The binder, a nanobody, covers a mostly helical surface of a DUF4168 domain-containing protein from Hymenobacteraceae. One part of that surface is the end of a helix and the methionine-bearing loop that follows it. The other is a helical stretch rich in glutamine and arginine.

Target sequence: MMNTLLKNLLICAGLLLTLAAQGQDLKNNPRLQERLLQVKLREIQKTLMLSDDKMKALTPIYKRYDNEITTIHKNRQVKGQGTNINNLTSEEADKLVVQQLDNAVKMSTVRKNYYSEFKTVLTPQQVMAMFRAEAQIRRRVMMEMRRRLENRTK

Starting nanobody: QVKLEESGGGLVQAGRSLRLSCAASEHTYSIISMGWFRQAPGKERESVAVIMGSDGIISYADSVKGRFTISRDNAKKTLYLQMNSLKPEDTAVYYCAAVYDEDILEFSWGQGTQVTVSS

Predicted structure:
Amino acid sequence: MMNTLLKNLLICAGLLLTLAAQGQDLKNNPRLQERLLQVKLREIQKTLMLSDDKMKALTPIYKRYDNEITTIHKNRQVKGQGTNINNLTSEEADKLVVQQLDNAVKMSTVRKNYYSEFKTVLTPQQVMAMFRAEAQIRRRVMMEMRRRLENRTK
Amino acid sequence: QVKLEESGGGLVQAGRSLRLSCAASEHTYSIISMGWFRQAPGKERESVAVIMGSDGIISYADSVKGRFTISRDNAKKTLYLQMNSLKPEDTAVYYCAAVYDEDILEFSWGQGTQVTVSS
Repeated sequence: MMNTLLKNLLICAGLLLTLAAQGQDLKNNPRLQERLLQVKLREIQKTLMLSDDKMKALTPIYKRYDNEITTIHKNRQVKGQGTNINNLTSEEADKLVVQQLDNAVKMSTVRKNYYSEFKTVLTPQQVMAMFRAEAQIRRRVMMEMRRRLENRTK
Repeated sequence: QVKLEESGGGLVQAGRSLRLSCAASEHTYSIISMGWFRQAPGKERESVAVIMGSDGIISYADSVKGRFTISRDNAKKTLYLQMNSLKPEDTAVYYCAAVYDEDILEFSWGQGTQVTVSS
């Protein structure tokens, strides 16, 4: 039994996993992965209005953070990925909800652990702005992945 | 053609106030973030106050926190900096800056306005 909020969170997670699976061979491409990281870094510098010196200091911290976050996202791929949620049994839905909640805890833990390192370069307000923009940054990254896939098919 | 024009600088006595304005003339792109930067003689340009992203999150440099207030009037496309309790250390050329929703990372800068704070 899922409420509307849990259904929406599951739908969003399923869509992200589906898009990641569609580009899985491309995700193992080192040049594409570096390109996606550079898109994220550019969007952060623009949003936070960081100087080049501050951005140079932030980049190694963000690369490690992003690697840990991305690993958690990859590990969210479970049975039922790509399946219509209305076809799930209650047992399958329960398993997906539990796994999604576990991953949310992991994500929050990573953010908490890196917050002290981010503060060596950023103000707390800049860290807040970076975290709030994360969904928009992820959307931009997914659009870049679609652009790359479209260019390869043409 | 985006132009940023600063005004409101001048010479003031320590402890007094100034209000800087920055008018954005014409632009075809959405502004993501805006801010005030300053450059004192012999120093590098530094961030003073910025308004970041669609949520409008504000960050201040530690040296101005509690004394300066940044604000934006989106209808007039104008950015403000209220500078209270001015100190001689605030003497600098103050620049308005904006970044836009486009692929190129490029700050748009104003020409700058001089603020001089005497003892």

Residues are numbered sequentially along each chain, with no antibody scheme. However plausible they look, all structures and binding effects here are computed and none is measured. Each round is compared with the reference, the best design so far.

## Round 1: position 52

Once p.Met52Gly is made, the binder is predicted to grip the target far more loosely than the reference does. In CDR2, Met52 lies against the target's Thr47, Leu48, Gln126 and Ala129, spanning both parts of the site. The variant has no reliable docked position, probably because glycine leaves that space empty.

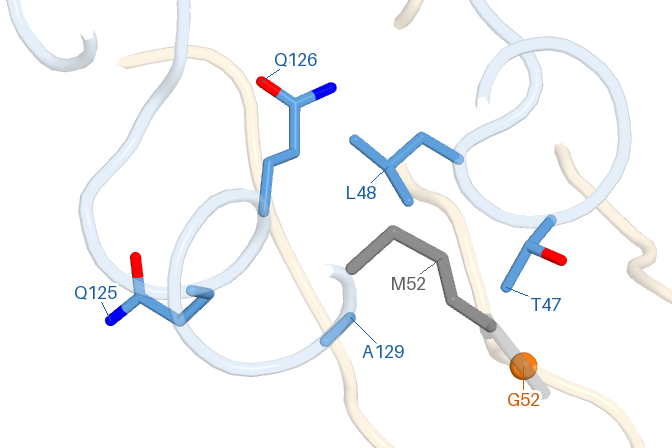
The p.Met52Gly variant on the earlier pose, with the old side chain gray, the new residue orange, and target residues including Thr47, Leu48, Gln126 and Ala129 blue. These views use one predicted model apiece and draw its polar contacts as dashes; the description keeps to bonds found in a majority of the models.

## Round 2: position 54

Owing to p.Ser54Phe, the modelled complex weakens. Ser54 of CDR2 has no steady partner on the target, so lost contacts cannot explain the result. With phenylalanine the binding arrangement becomes uncertain, perhaps because the loop accommodates a large ring poorly.

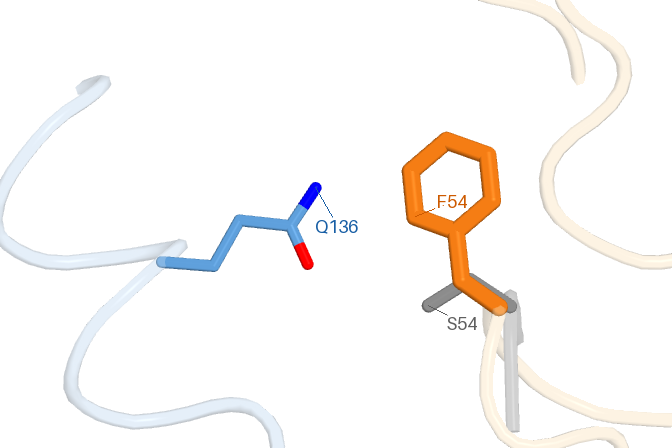
The p.Ser54Phe swap near the target's Gln136.

## Round 3: position 59

When p.Ser59Pro is introduced, predicted binding declines sharply. Ser59 of CDR2 hydrogen-bonds to the target's Thr123. Proline cannot form that side-chain bond and also constrains the backbone, and either effect could explain why the variant fails to dock convincingly.

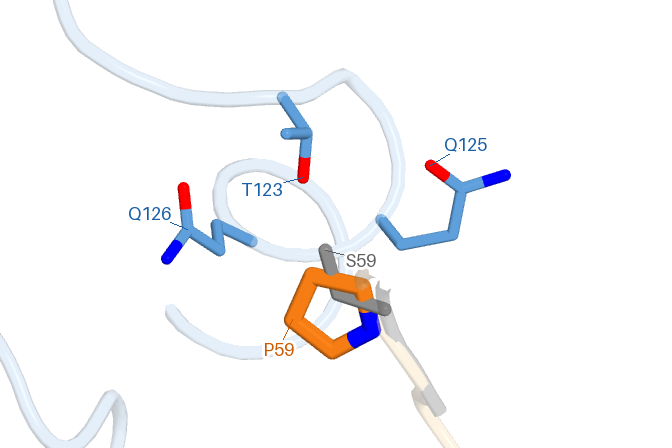
The p.Ser59Pro variant on the earlier pose, beside the target's Thr123, Gln125 and Gln126.

## Round 4: position 33

With p.Ser33Tyr in place, the binder is expected to hold the target much more loosely. Ser33 of CDR1 hydrogen-bonds to the backbone of the target's Thr47 and rests against Met49. A serine so close to the main chain probably leaves no room for a ring, and no dependable complex emerges.

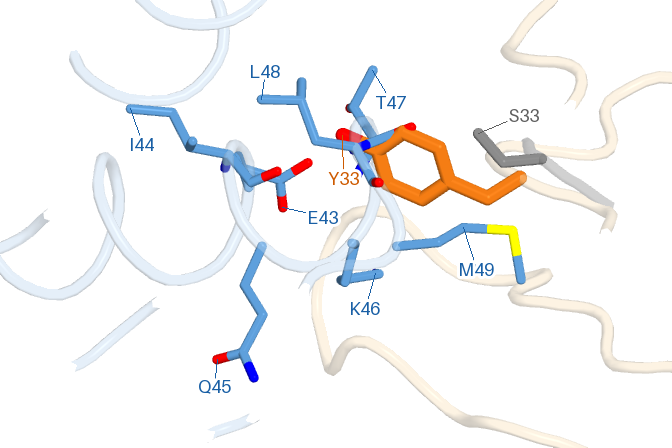
The p.Ser33Tyr variant on the earlier pose, with the target's Glu43 through Met49.

## Round 5: positions 59 and 102

Owing to p.Ser59Arg and p.Glu102Asp together, the computed complex weakens greatly. In the reference, Ser59 bonds to the target's Thr123, while Glu102 of CDR3 has a backbone hydrogen bond with the target's Lys46. The variant's placement is unresolved. Arginine may be too long for the first contact, but the two swaps cannot be judged separately.

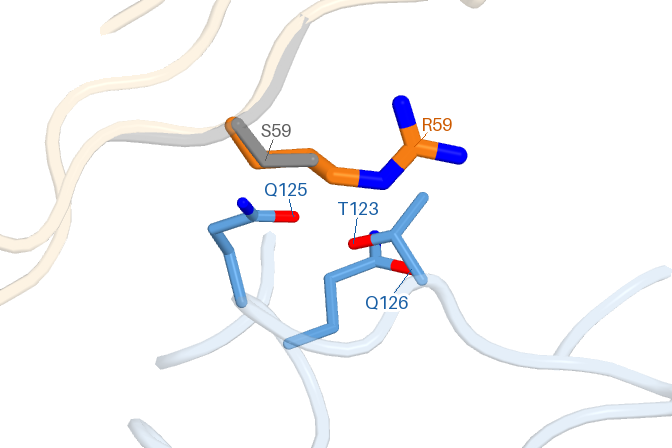
The p.Ser59Arg swap on the earlier pose, near the target's Thr123, Gln125 and Gln126.

## Round 6: positions 59 and 99

When p.Ser59Phe and p.Val99Ile enter the reference, predicted binding falls steeply. Phenylalanine has no polar group to offer the target's Thr123. Isoleucine adds a carbon where Val99 of CDR3 already fits against the target's Lys46 and Met49. Either could be why the model finds no clear binding mode.

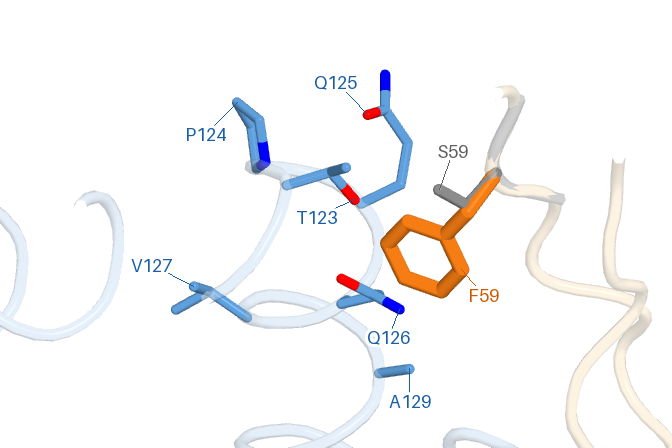
The p.Ser59Phe swap on the earlier pose, with target residues including Thr123, Gln125 and Gln126.

## Round 7: position 99

Once p.Val99Glu is made, the predicted grip is far looser. The target's Lys46 might seem a natural partner for an acid, but valine packs against both that lysine and the nonpolar Met49. Burying a charge there is probably costly, and the variant has no trustworthy pose.

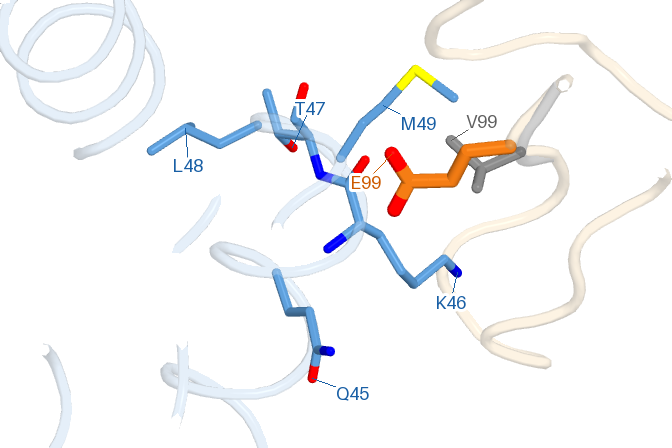
The p.Val99Glu variant on the earlier pose, with the target's Gln45 through Met49.

## Round 8: position 33

Owing to p.Ser33Asn, the modelled complex becomes much weaker. Asparagine can donate a hydrogen bond, but it is larger than serine and holds its donor farther out. It may be unable to reach the backbone of the target's Thr47 without crowding, and its contacts cannot be assigned with confidence.

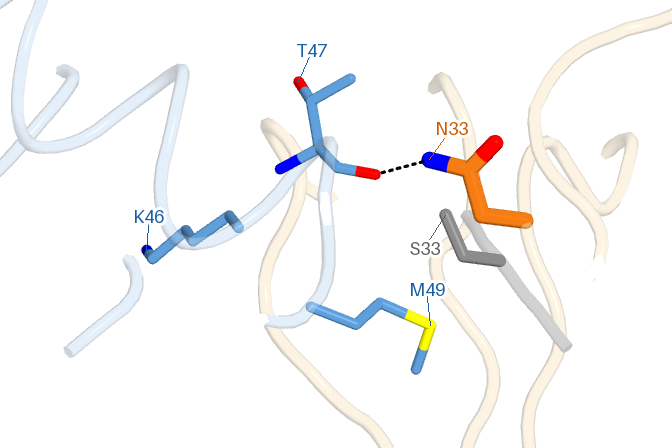
The p.Ser33Asn swap near the target's Lys46, Thr47 and Met49.

## Round 9: position 33

When p.Ser33Ala is introduced, computed binding drops markedly. Alanine removes only the hydroxyl, so crowding cannot explain why docking again becomes unreliable. Together with tyrosine and asparagine, it suggests that this position needs both small size and a hydrogen bond to the target's Thr47 backbone.

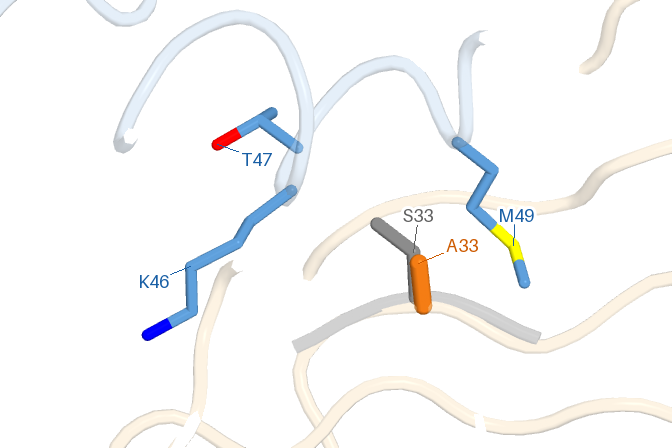
The p.Ser33Ala variant on the earlier pose, beside the target's Lys46, Thr47 and Met49.

## Round 10: position 32

After p.Ile32Pro, the binder is expected to grip far more loosely. Ile32 of CDR1 leans on the target's Thr47, whereas the proline variant has no settled placement. Besides altering that contact, proline may distort the backbone that positions the binder's neighbouring Ser33.

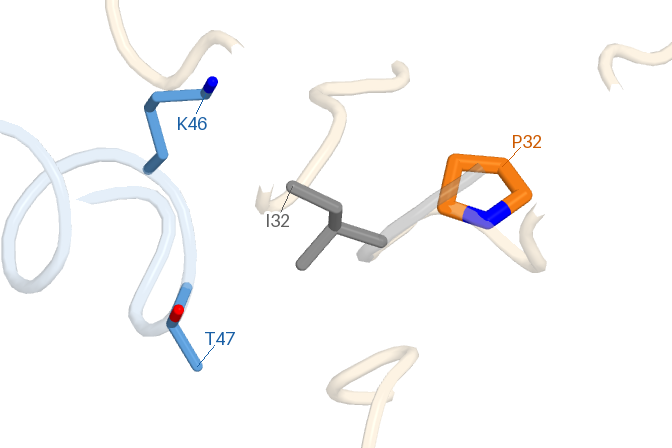
The p.Ile32Pro variant on the earlier pose, near the target's Lys46 and Thr47.

## Round 11: position 107

Owing to p.Phe107Tyr, the predicted complex strengthens. Both rings at this CDR3 position pack against the target's Met49, a good match for methionine's flexible, sulfur-containing side chain. The added hydroxyl may suit a partly exposed edge, though no new contact accounts for the gain. This variant becomes the reference.

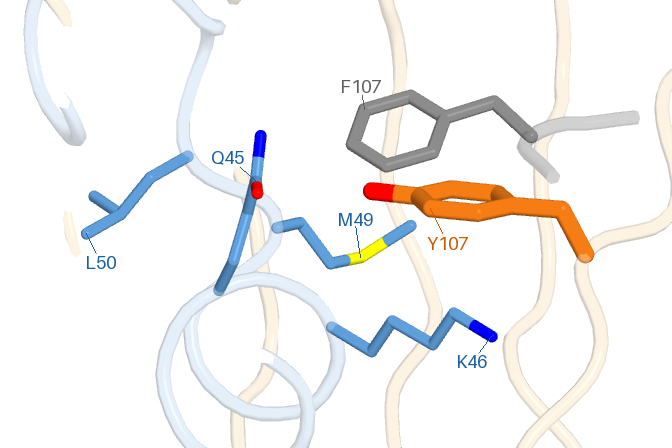
The p.Phe107Tyr swap with the target's Gln45, Lys46, Met49 and Leu50.

## Round 12: position 59

When p.Ser59Asn is introduced, modelled binding improves. Asparagine keeps the hydrogen bond to the target's Thr123 and adds packing against Thr123 and Gln126. Unlike proline, arginine or phenylalanine, it offers a compact, neutral polar group, which seems to suit this spot. Asn59 joins Tyr107 in the reference.

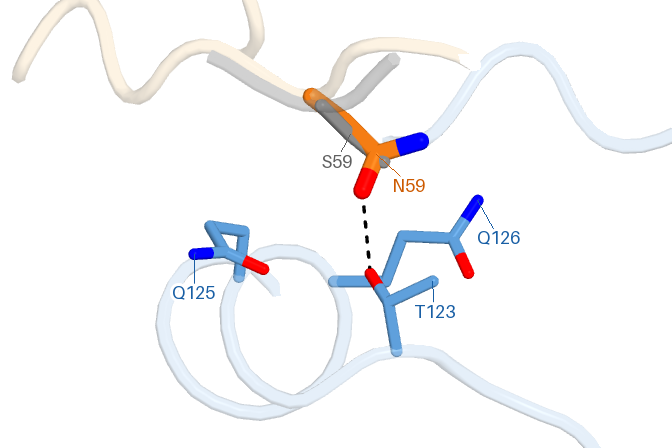
The p.Ser59Asn swap beside the target's Thr123, Gln125 and Gln126.

## Round 13: position 55

Once p.Asp55Trp is made, the binder is predicted to grip about as tightly as the reference does. Asp55 of CDR2 touches the target's Arg132 and forms a salt bridge with it. Tryptophan gives up the bridge but spreads over Thr47, Arg132 and Ala133, so broader packing apparently offsets the lost charge pair. The reference keeps Asp55.

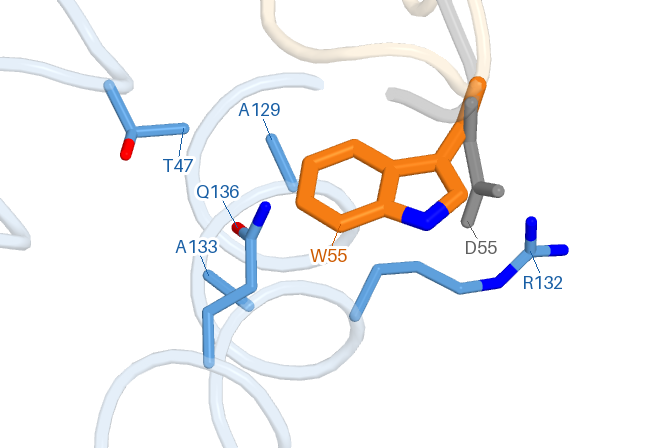
The p.Asp55Trp swap with target residues including Thr47, Arg132 and Ala133.

## Round 14: position 100

With p.Tyr100Leu, the computed complex stays about as strong as before. Tyr100 of CDR3 engages the target's Lys46 through a backbone hydrogen bond, while leucine only grazes that residue. Neither the ring nor the bond appears essential, and the swap is not carried forward.

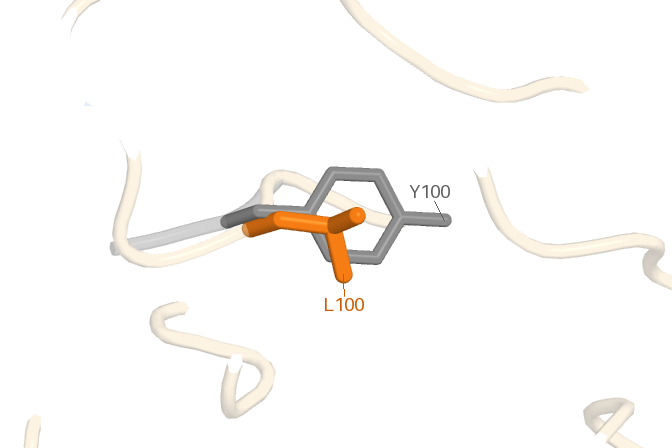
The p.Tyr100Leu swap, with the old binder laid onto the new pose and no target residue close enough to draw.

## Round 15: positions 55 and 100

When p.Asp55Glu and p.Tyr100Phe are introduced together, predicted binding holds steady. Glutamate preserves the packing and salt bridge with the target's Arg132, and phenylalanine preserves the backbone bond with Lys46. These conservative swaps reproduce the old contacts, and the reference is unchanged.

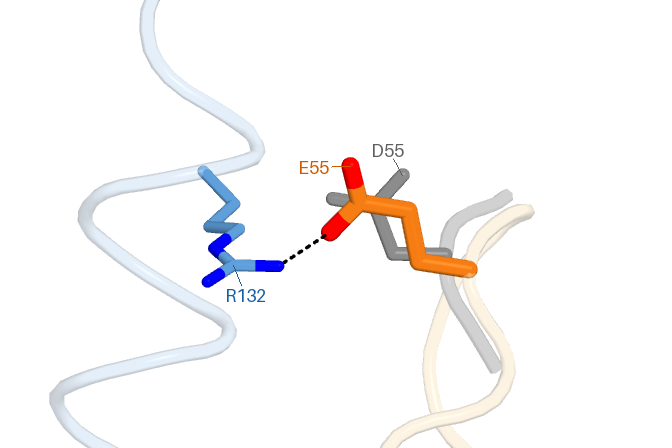
The p.Asp55Glu swap beside the target's Arg132.

## Round 16: positions 55 and 102

Once p.Asp55Trp and p.Glu102Arg are made, the binder is expected to grip more tightly than the reference does. Trp55 again trades the salt bridge for packing on the target's Thr47, Arg132 and Ala133. Glu102 has backbone hydrogen bonds with the target's Lys46 and Arg140 in the reference, whereas Arg102 has no lasting target contact.

The rest of CDR3 shifts its contacts. The binder's Tyr100 loses its backbone bond with Lys46, Leu105 gains one and packs against the target's Glu43, and Asp103 gains a backbone bond with Arg140. Since Trp55 alone makes little difference, the gain probably involves Arg102, perhaps through this rearrangement. Arg102 is never tried alone, so it may depend on the tryptophan. Both swaps are kept.

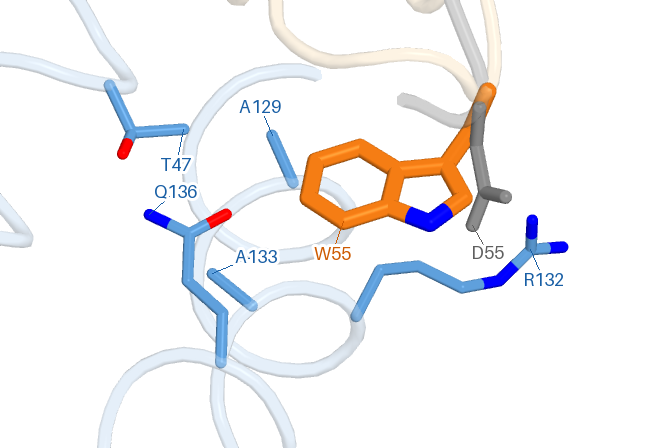
The p.Asp55Trp swap with target residues including Thr47, Arg132, Ala133 and Gln136.

## The resulting design

The best design overall carries p.Asp55Trp, p.Ser59Asn, p.Glu102Arg and p.Phe107Tyr. It is predicted to bind far better than the starting nanobody, with moderate confidence in the modelled interface.

Final sequence: QVKLEESGGGLVQAGRSLRLSCAASEHTYSIISMGWFRQAPGKERESVAVIMGSWGIINYADSVKGRFTISRDNAKKTLYLQMNSLKPEDTAVYYCAAVYDRDILEYSWGQGTQVTVSS

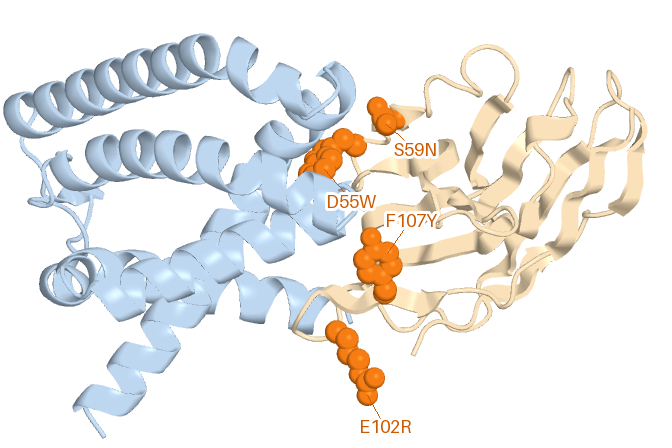
The whole final complex, with the target pale blue, the binder pale orange and the side chains that differ from the start shown as orange spheres.

## What this target wants

The predictions favor a close, largely nonpolar fit around the target's Met49, supplied by the binder's Phe37, Val50, Val99 and Tyr107, with tyrosine preferred to phenylalanine at 107. Beside them, binder position 33 appears to need serine's small hydroxyl for the target's Thr47 backbone. Met52 provides hydrophobic bulk against the target's Leu48, Gln126 and Ala129, and position 59 does best with a compact polar side chain, asparagine, facing Thr123.

Elsewhere the models allow more freedom. Binder position 55 can meet the target's Arg132 with an acid or a tryptophan, and position 100 accepts tyrosine, phenylalanine or leucine. Arg102 is favored alongside Trp55, while the binder's Asp101 retains its salt bridge with the target's Arg140.

The predictions argue against emptying position 52, replacing Ser33, putting an acid at 99 or a large ring at 54, and placing proline at 32 or 59. Bulky side chains at 59 also look unfavorable, though they are tried only alongside other swaps.